A nanobody against a sigma-70 region 4 domain-containing protein

A helical methionine lay among the residues contacted on the target, an RNA polymerase sigma-70 region 4 domain-containing protein (possibly a single domain of it). All structures were computed, and each outcome reflects how a structure prediction model rated the interface, not a measurement.

Target sequence: MDTVGAELHAFLIQLGKKPDCVSHKTAHYVEHILHLLSADDEETLLHFYGIFGHRQETLKSLADERKISMEELAAQIAKHLRQLAITPEWQMVKNLIHPQ

Starting nanobody: QVQLQESGGGLVQAGGSLRLSCAASGRTFSTEAMGWFRKAPGKEREFVAAIDVDNGNTYYADSVKGRFAFSRDNAKNTVYLQMNSLKPEDTAVYYCVALKLIKPGLTINRLYAYWGQGTQVTVSS

Modelled complex:
């Protein structure tokens, strides 16, 4: 797993599994950061992680629906995470969640 | 649309201090957070410090904790970065950044980072 997107990936996993354990403010900002992606790419992430009111789907289900392999979809998801993780928007927001 | 102007950079000896300022201007300015990033030659852009505009909480990169202090003057739409105990590795161009929620046209809100022009800080050994 590429370390550039790992922190964002971990946050999205936690948001999908335990939404009460993440800051509502951070989740709100992340929701708007996802809008930097195309609508189709955003929809893929929303369903892969099961966040912001979307039902979580398996990698296989999403890949089958899109008529690509699970490996190809995983690579696309990793690419989107990297695209978001390098943005100043994410870099600022992720640092707002570390107590000082 | 929003304009950020940094000032206060310069040349200083190791162990010295500088105070950076960033003035924000614009007619429909709505800011969620302000912060500082820095870029040294040959290195990736690095987070330095931020302030949450709602609650005033400040956040720092580990490399600057205890040495740098972020403050804000609400009346002047200005933030400051007090940099103490400066080290040669603090040498960089420092950029002010504002994080805003805006609605481009009639679309949904998006979160954007706006950047200043940068101010050079050089710390000689």
């Amino acid at each position: 797993m590429d370390t550039v997107g790992a922190e964002l990936h971990a946050f999205l996993i936690q948001l999908g599994k335990k939404p009460d354990c993440v800051s509502h403010k951070t989740a709100h900002y992340v929701e708007h950061i996802l809008h930097l992606l195309s609508a189709d790419d955003e929809e893929t992430l929303l369903h892969f992680y099961g966040i912001f009111g979307h039902r979580q789907e398996t990698l296989k289900s999403l890949a089958d629906e899109r008529k690509i392999s699970m490996e190809e979809l995983a690579a696309q998801i990793a690419k989107h995470l990297r695209q978001l993780a390098i943005t100043p928007e994410w870099q600022m927001v992720k640092n707002l969640i570390h107590p000082q | 649309q929003v304009q950020l102007q940094e000032s206060g950079g310069g040349l200083v000896q190791a162990g010295g201090s500088l105070r950076l300022s960033c003035a924000a201007s614009g007619r429909t300015f709505s800011t969620e957070a302000m912060g500082w990033f820095r870029k040294a030659p040959g290195k990736e852009r690095e987070f330095v410090a931020a302030i949450d505009v709602d609650n005033g909480n400040t956040y720092y990169a580990d490399s600057v904790k205890g040495r740098f202090a972020f403050s804000r003057d609400n009346a002047k739409n200005t933030v400051y970065l007090q940099m103490n105990s400066l080290k040669p590795e603090d040498t960089a161009v420092y950029y002010c950044v504002a994080l805003k929620l805006i609605k481009p046209g009639l679309t949904i809100n998006r979160l954007y980072a706006y950047w200043g022009q940068g101010t050079q800080v050089t710390v000689s050994s």

Numbering is sequential along each chain and follows no antibody scheme. In the starting complex that methionine, Met92, was covered by the binder's framework Phe37 and CDR3 Val97 and Leu99. CDR3 also reached target His32, Ile33 and His35, while CDR2 Asp52 and Asp54 formed salt bridges with target Lys25. Each variant was made from, and compared with, the best design so far, called the parent.

1. Ala33→Gly with Tyr112→Arg was predicted to destabilize the complex. Binder Ala33, in CDR1, had only grazed target Met92 and Leu96, and Tyr112, in CDR3, had grazed target Glu89. The variant could not be placed reliably, and such marginal contacts did little to explain the loss. The parent was retained.

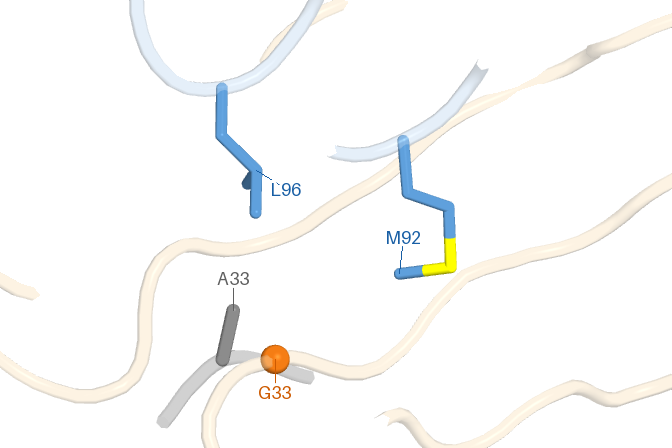
Ala33→Gly near target Met92 and Leu96, with the old side chain in gray, the new in orange and target residues in blue. The close-ups each come from a single predicted structure, whose polar contacts are dashed; the text counts only contacts that most of the models share.

2. Ala33→Lys, Tyr59→Arg and Tyr112→Arg gave weaker predicted binding and were dropped. CDR2 Tyr59 had lain against target Asn95, Leu96 and His98, and no dependable pose emerged to show what replaced it. A lysine beside the nonpolar target Met92 and Leu96 may have been unfavorable, but any of the three changes could have contributed.

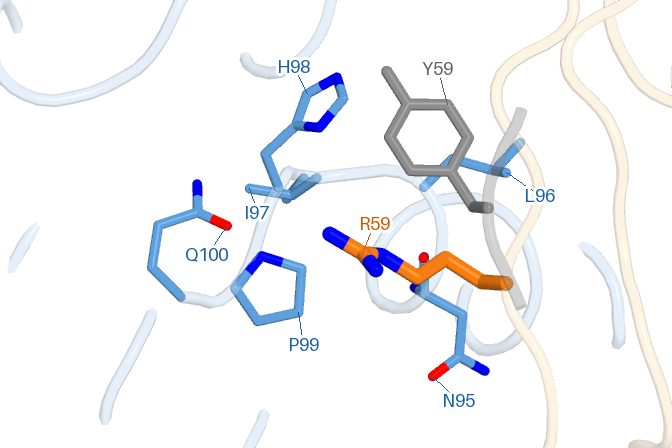
Tyr59→Arg beside the target stretch from Asn95 to Gln100.

3. Asn109→Thr increased predicted affinity, and the variant became the parent. This CDR3 position kept its backbone hydrogen bond to target His32 and now also packed against that residue. Threonine's branched, partly nonpolar side chain probably suited the histidine ring better than an amide had.

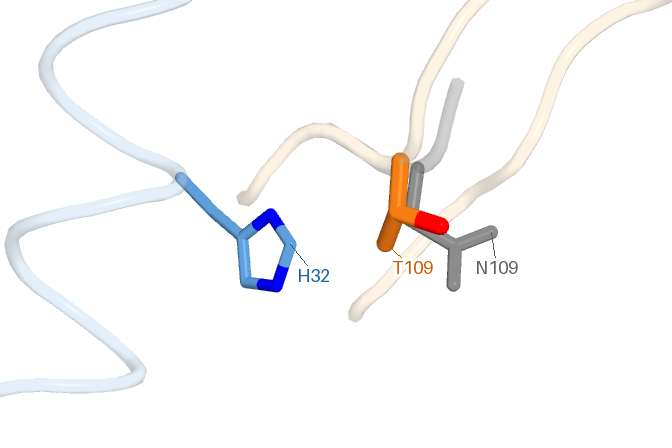
Asn109→Thr beside target His32.

4. With Leu99→Ser, Leu101→Arg and Leu111→Thr, the nanobody was far less likely to bind, by the model, and the parent stood. These CDR3 leucines had covered much of the site: Leu99 lay on target Glu89 and Met92, Leu101 on His32, and Leu111 on Tyr29, His32 and Ile33. Making all three polar presumably removed too much hydrophobic packing, and the binding mode became uncertain.

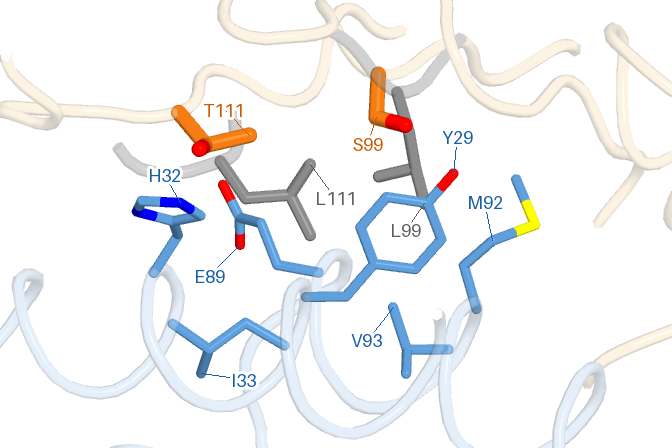
Leu111→Thr and Leu99→Ser, laid onto the parent's pose, near target Tyr29, His32, Ile33, Glu89 and Met92.

5. Gly35→Tyr, Ile108→Arg and Ala113→Glu were together much inferior by the score and were discarded. Binder Gly35 had sat at the edge of target Met92, Ile108 against His35, and Ala113 against Pro88 and Glu89, with a backbone hydrogen bond to the latter. No reliable complex was obtained. The tyrosine may have crowded Met92, and the new glutamate may have been repelled by Glu89.

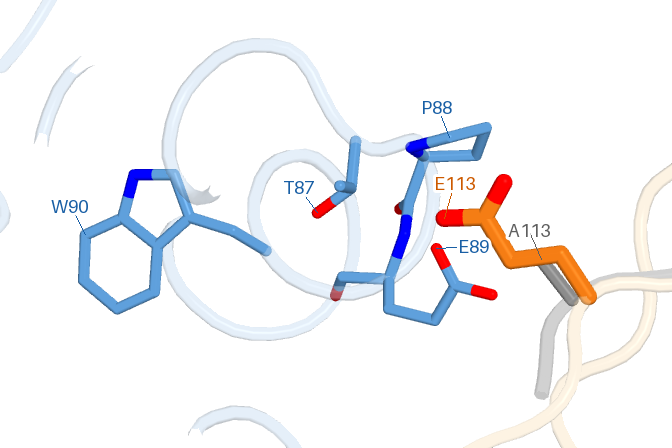
Ala113→Glu, laid onto the parent's pose, beside target Thr87, Pro88, Glu89 and Trp90.

6. Predicted binding was much weaker after Asp52→Tyr and Leu99→Asn, so neither was kept. Tyrosine could not reproduce the salt bridge from binder Asp52 to target Lys25, and asparagine was a polar substitute for a leucine resting on target Glu89 and Met92. Either loss might explain why the model found no settled pose.

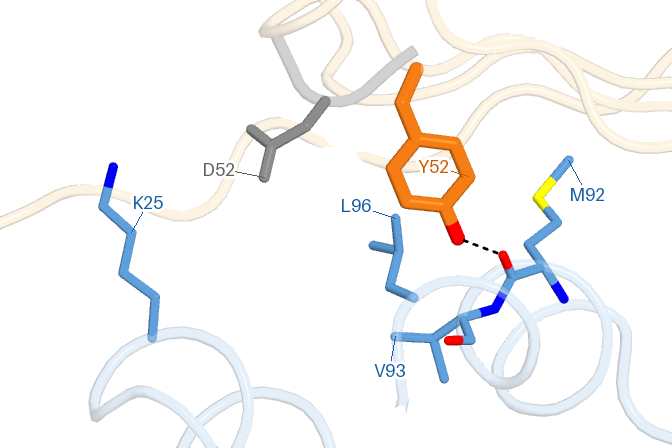
Asp52→Tyr with target Lys25, Met92, Val93 and Leu96.

7. Val53→Ser, Leu101→Ile and Ala113→Leu were predicted to stabilize the complex and were carried forward. Binder position 53 made no stable contact before or after. Position 101 shifted from target His32 to His28, while Leu113 kept the alanine's contacts with target Pro88 and Glu89, including the backbone hydrogen bond. Framework Phe47 gained target Met92, and binder Leu99 lost Glu89. Binder Thr109 traded its packing and backbone bond at His32 for another hydrogen bond to that residue and a backbone bond to His35. The gain may have come from this general resettling and could not be assigned to one change.

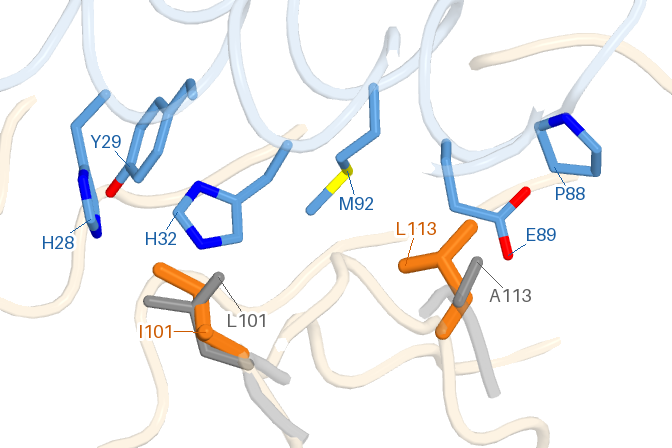
Ala113→Leu and Leu101→Ile among target His28, Tyr29, His32, Pro88, Glu89 and Met92.

8. The variant carrying Leu99→Met and Ile108→Leu was superior by the score and replaced the parent. Leu99 had packed only against target Met92, whereas the longer, more flexible methionine also reached Tyr29, Val93 and Leu96. Position 108 gave up its contact with target His35, as did Thr109. Binder Ile101 gained target Tyr29 and His32, and Leu111 exchanged Ile33 for Glu89. Fuller packing by Met99 was the likeliest cause, although it was not tested alone.

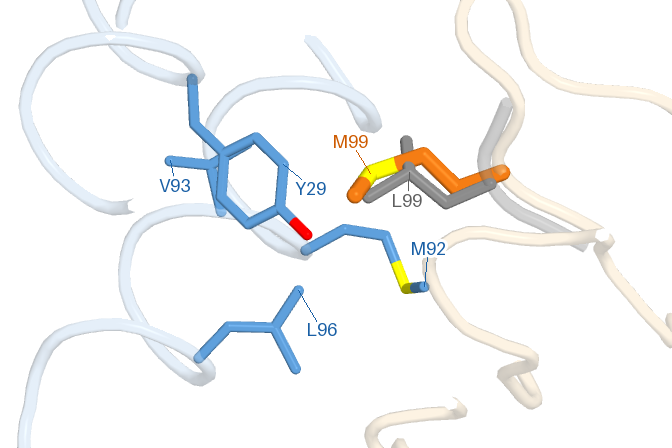
Leu99→Met among target Tyr29, Met92, Val93 and Leu96.

9. Glu32→Asp, Tyr59→Phe and Leu113→Arg sharply decreased predicted affinity and were set aside. Binder Glu32 had packed against and hydrogen-bonded to target Tyr29, and Tyr59 had rested on Asn95 and Leu96. Leu113 by now covered target Pro88, Glu89 and Met92. Without a trustworthy pose, the cause could only be inferred: aspartate may have fallen short of Tyr29, or arginine may have fitted poorly against Pro88 and Met92 despite the neighboring acid.

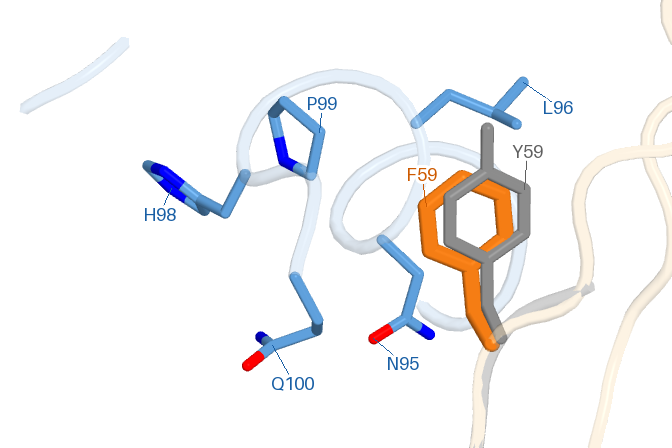
Tyr59→Phe beside target Asn95, Leu96, His98, Pro99 and Gln100.

10. Thr31→Ile left predicted binding essentially unchanged, and the parent was retained. Neither side chain at this CDR1 position made lasting contact with the target. Binder Met99 lost its contact with target Val93, at no evident cost.

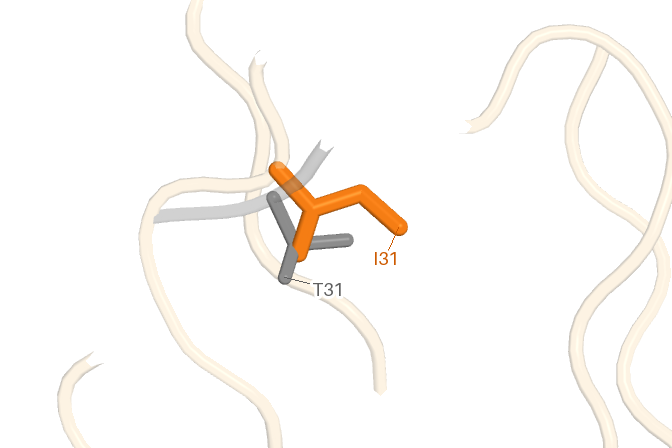
Thr31→Ile, with no target residue close enough to be drawn.

11. Glu32→Gln, Asp54→Asn and Tyr59→Arg made the nanobody less likely to bind, by the model, and were not adopted. Binder Gln32 no longer held target Tyr29, and Asn54 only brushed Lys25, where aspartate had formed a salt bridge. Arg59 kept target Asn95 and bonded to the backbone of His98 but lost Leu96. The results suggested that neutral amides were poor substitutes for the two acids, though the lost aromatic packing may also have mattered.

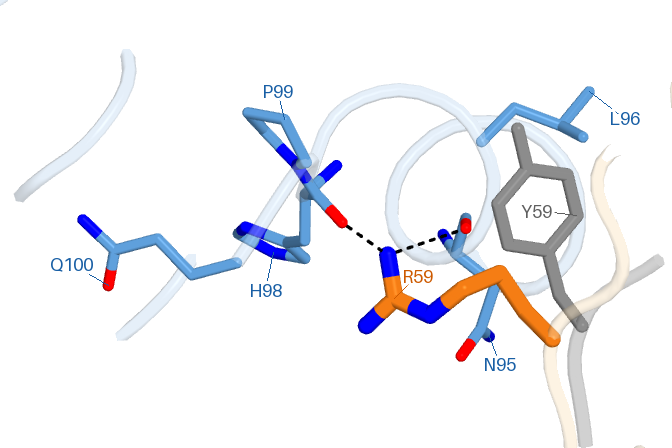
Tyr59→Arg near target Asn95, Leu96, His98, Pro99 and Gln100.

12. Asp54→Ala with Leu111→Trp was predicted to destabilize the complex greatly, leaving the parent in place. Alanine lost the salt bridge to target Lys25, although binder Glu32 formed one instead. Trp111 added target Ile33 and Val93 to the leucine's His32 and Glu89, and Thr109 gained His28. However, binder Ile101 and Thr109 lost their hold on His32, and Phe47 left Met92. The bulky ring may have gained its contacts by displacing its neighbors, but its effect was not separable from that of Ala54.

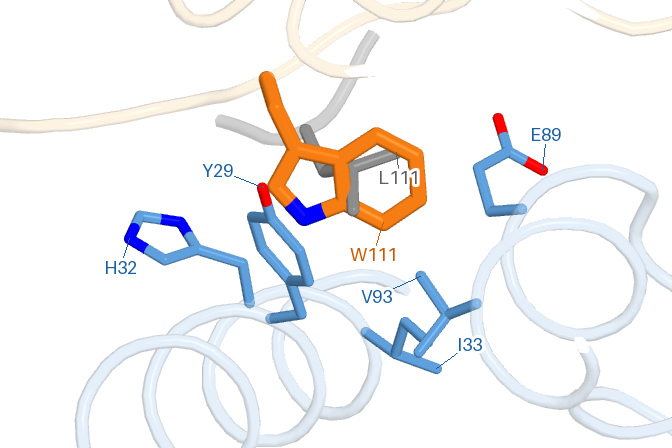
Leu111→Trp among target Tyr29, His32, Ile33, Glu89 and Val93.

13. Gly35→Met and Leu113→Phe produced a variant far inferior by the score, which was discarded. Binder Gly35 had only skimmed target Met92, while Leu113 had packed against Pro88, Glu89 and Met92. Both replacements added bulk around the same methionine, and crowding may explain the absence of a well-defined pose.

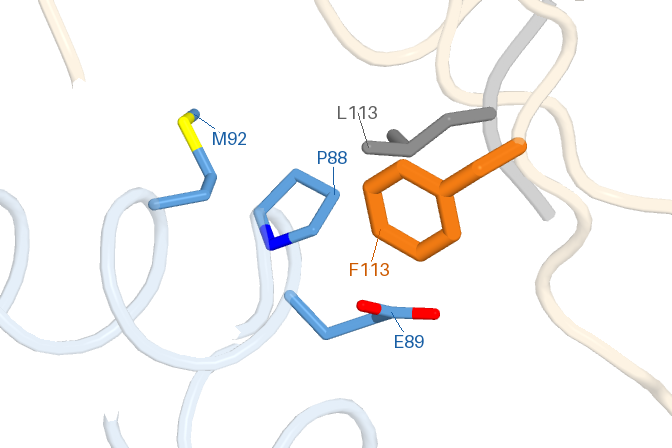
Leu113→Phe beside target Pro88, Glu89 and Met92.

14. Predicted binding became stronger with Thr31→Ile, Ile102→Pro and Tyr112→Thr, and all three passed into the new parent. Binder positions 31 and 112 stayed clear of the target. Ile102 had also made no stable contact, but Pro102 formed a backbone hydrogen bond to target His28 and packed against His32, while Thr109 lost its bond to His32. Proline may have held CDR3 in a shape suited to these histidines. Thr31→Ile had been neutral alone, but a contribution from Thr112 could not be excluded.

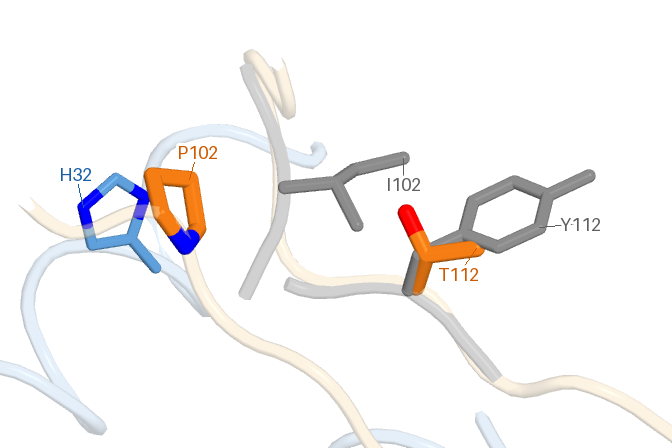
Ile102→Pro and Tyr112→Thr with target His32, the old binder laid onto the new pose.

15. Gly35→Asp alone caused a large decrease in predicted affinity and was rejected. The glycine, at the end of CDR1, had been in only glancing contact with target Met92, yet the variant could not be positioned with confidence. Burying a charge there was probably costly. Together with the earlier tyrosine and methionine variants, this also suggested that the position had little room for a side chain.

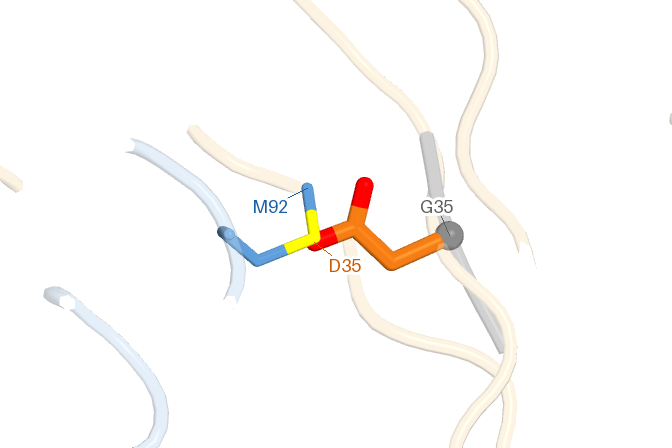
Gly35→Asp, laid onto the parent's pose, beside target Met92.

16. The combination of Tyr59→Trp, Val97→Thr and Leu113→Phe was much less likely to bind, by the model, and was not kept. Trp59 retained target Asn95, Leu96 and Pro99, added His98, and hydrogen-bonded to the backbone of Asn95 and His98. Phe113 met the same residues as leucine had. Thr97, however, scarcely reached target Met92, which valine had packed against. Binder Ala33 and Met99 both lost Leu96, and Met99 also exchanged Tyr29 for Glu89, while Pro104 gained His28. Gains at the rim apparently failed to offset looser hydrophobic packing at the center.

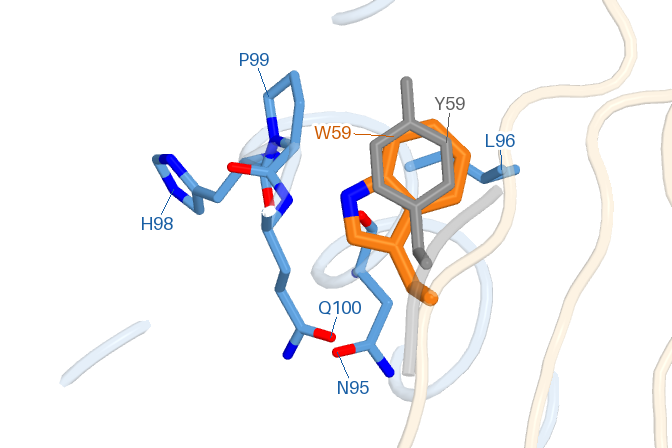
Tyr59→Trp against target Asn95, Leu96, His98, Pro99 and Gln100.

17. Ala33→Arg, Val97→Arg and Leu113→Phe greatly weakened predicted binding, and the parent again stood. Binder Ala33 had rested on target Leu96, Val97 on Met92, and Leu113 on Pro88, Glu89 and Met92. No convincing pose remained, plausibly because two long, charged side chains had replaced small nonpolar ones facing a hydrophobic surface.

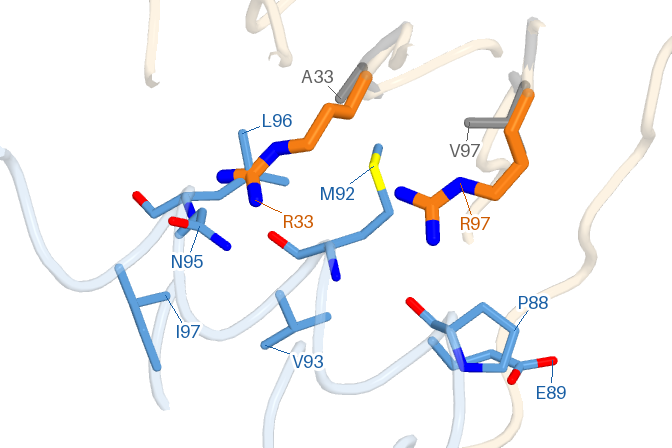
Ala33→Arg and Val97→Arg, laid onto the parent's pose, near target Glu89, Met92, Val93 and Leu96.

18. Gly35→Arg, Asp54→Glu and Leu111→Ser were predicted to destabilize the complex severely and were dropped. The binding mode was unresolved. Arginine placed bulk and charge beside target Met92, and serine was probably too small to replace the leucine's packing on target His32 and Glu89. Glutamate preserved the charge that had paired with target Lys25, so this variant said little about the best length of that acid.

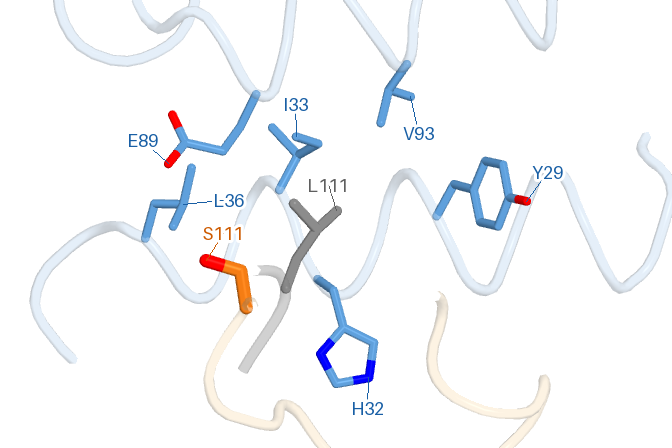
Leu111→Ser, laid onto the parent's pose, near target Tyr29, His32, Ile33, Leu36, Glu89 and Val93.

The best design overall was variant 14, which had a confidently modelled interface and far stronger predicted binding than the starting nanobody. It carried Thr31→Ile, Val53→Ser, Leu99→Met, Leu101→Ile, Ile102→Pro, Ile108→Leu, Asn109→Thr, Tyr112→Thr and Ala113→Leu.

Final sequence: QVQLQESGGGLVQAGGSLRLSCAASGRTFSIEAMGWFRKAPGKEREFVAAIDSDNGNTYYADSVKGRFAFSRDNAKNTVYLQMNSLKPEDTAVYYCVAMKIPKPGLTLTRLTLYWGQGTQVTVSS

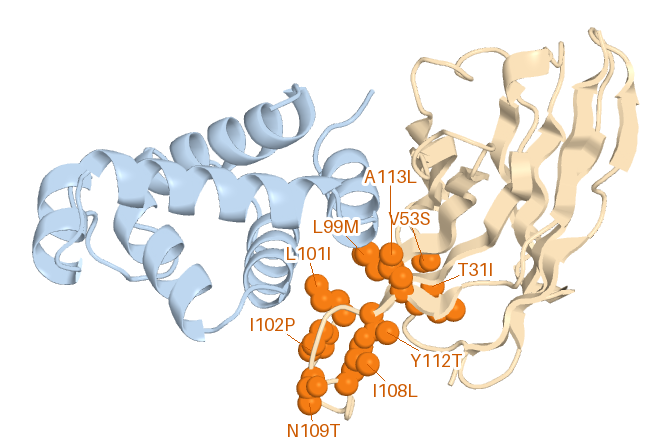
The final complex, with the target in pale blue, the binder in pale orange and side chains that differ from the start as orange spheres.

The predictions favored, above all, a close nonpolar fit around target Met92, supplied by binder Phe37, Phe47, Ala50, Val97, Met99 and Leu113. Flexible Met99 extended that packing to target Tyr29 and Leu96, small Ala33 rested on Leu96, and Phe37, Arg45, Leu113 and Trp115 covered Pro88. At target His28 and His32, the preferred arrangement used the medium-sized nonpolar side chains of binder Ile101, Pro102 and Leu111. Around this center, the better designs kept Asp52 and Asp54 opposite target Lys25, Glu32 against Tyr29, and Tyr59 along Asn95, Leu96 and Pro99, with the backbone of Tyr60 bonded to Gln100.

The predictions disfavored every replacement tried at binder Gly35, as well as variants that neutralized the acids, put charge at positions 33, 97 or 113, or made positions 97, 99, 101 or 111 polar. Variants with larger aromatic rings at 59, 111 or 113 also fared poorly, even when they added contacts. Most of these changes were tested only in combination, so the model's preference was clearer for the overall pattern than for any one residue: a snug hydrophobic center, glycine at position 35, and acids facing the target's lysine.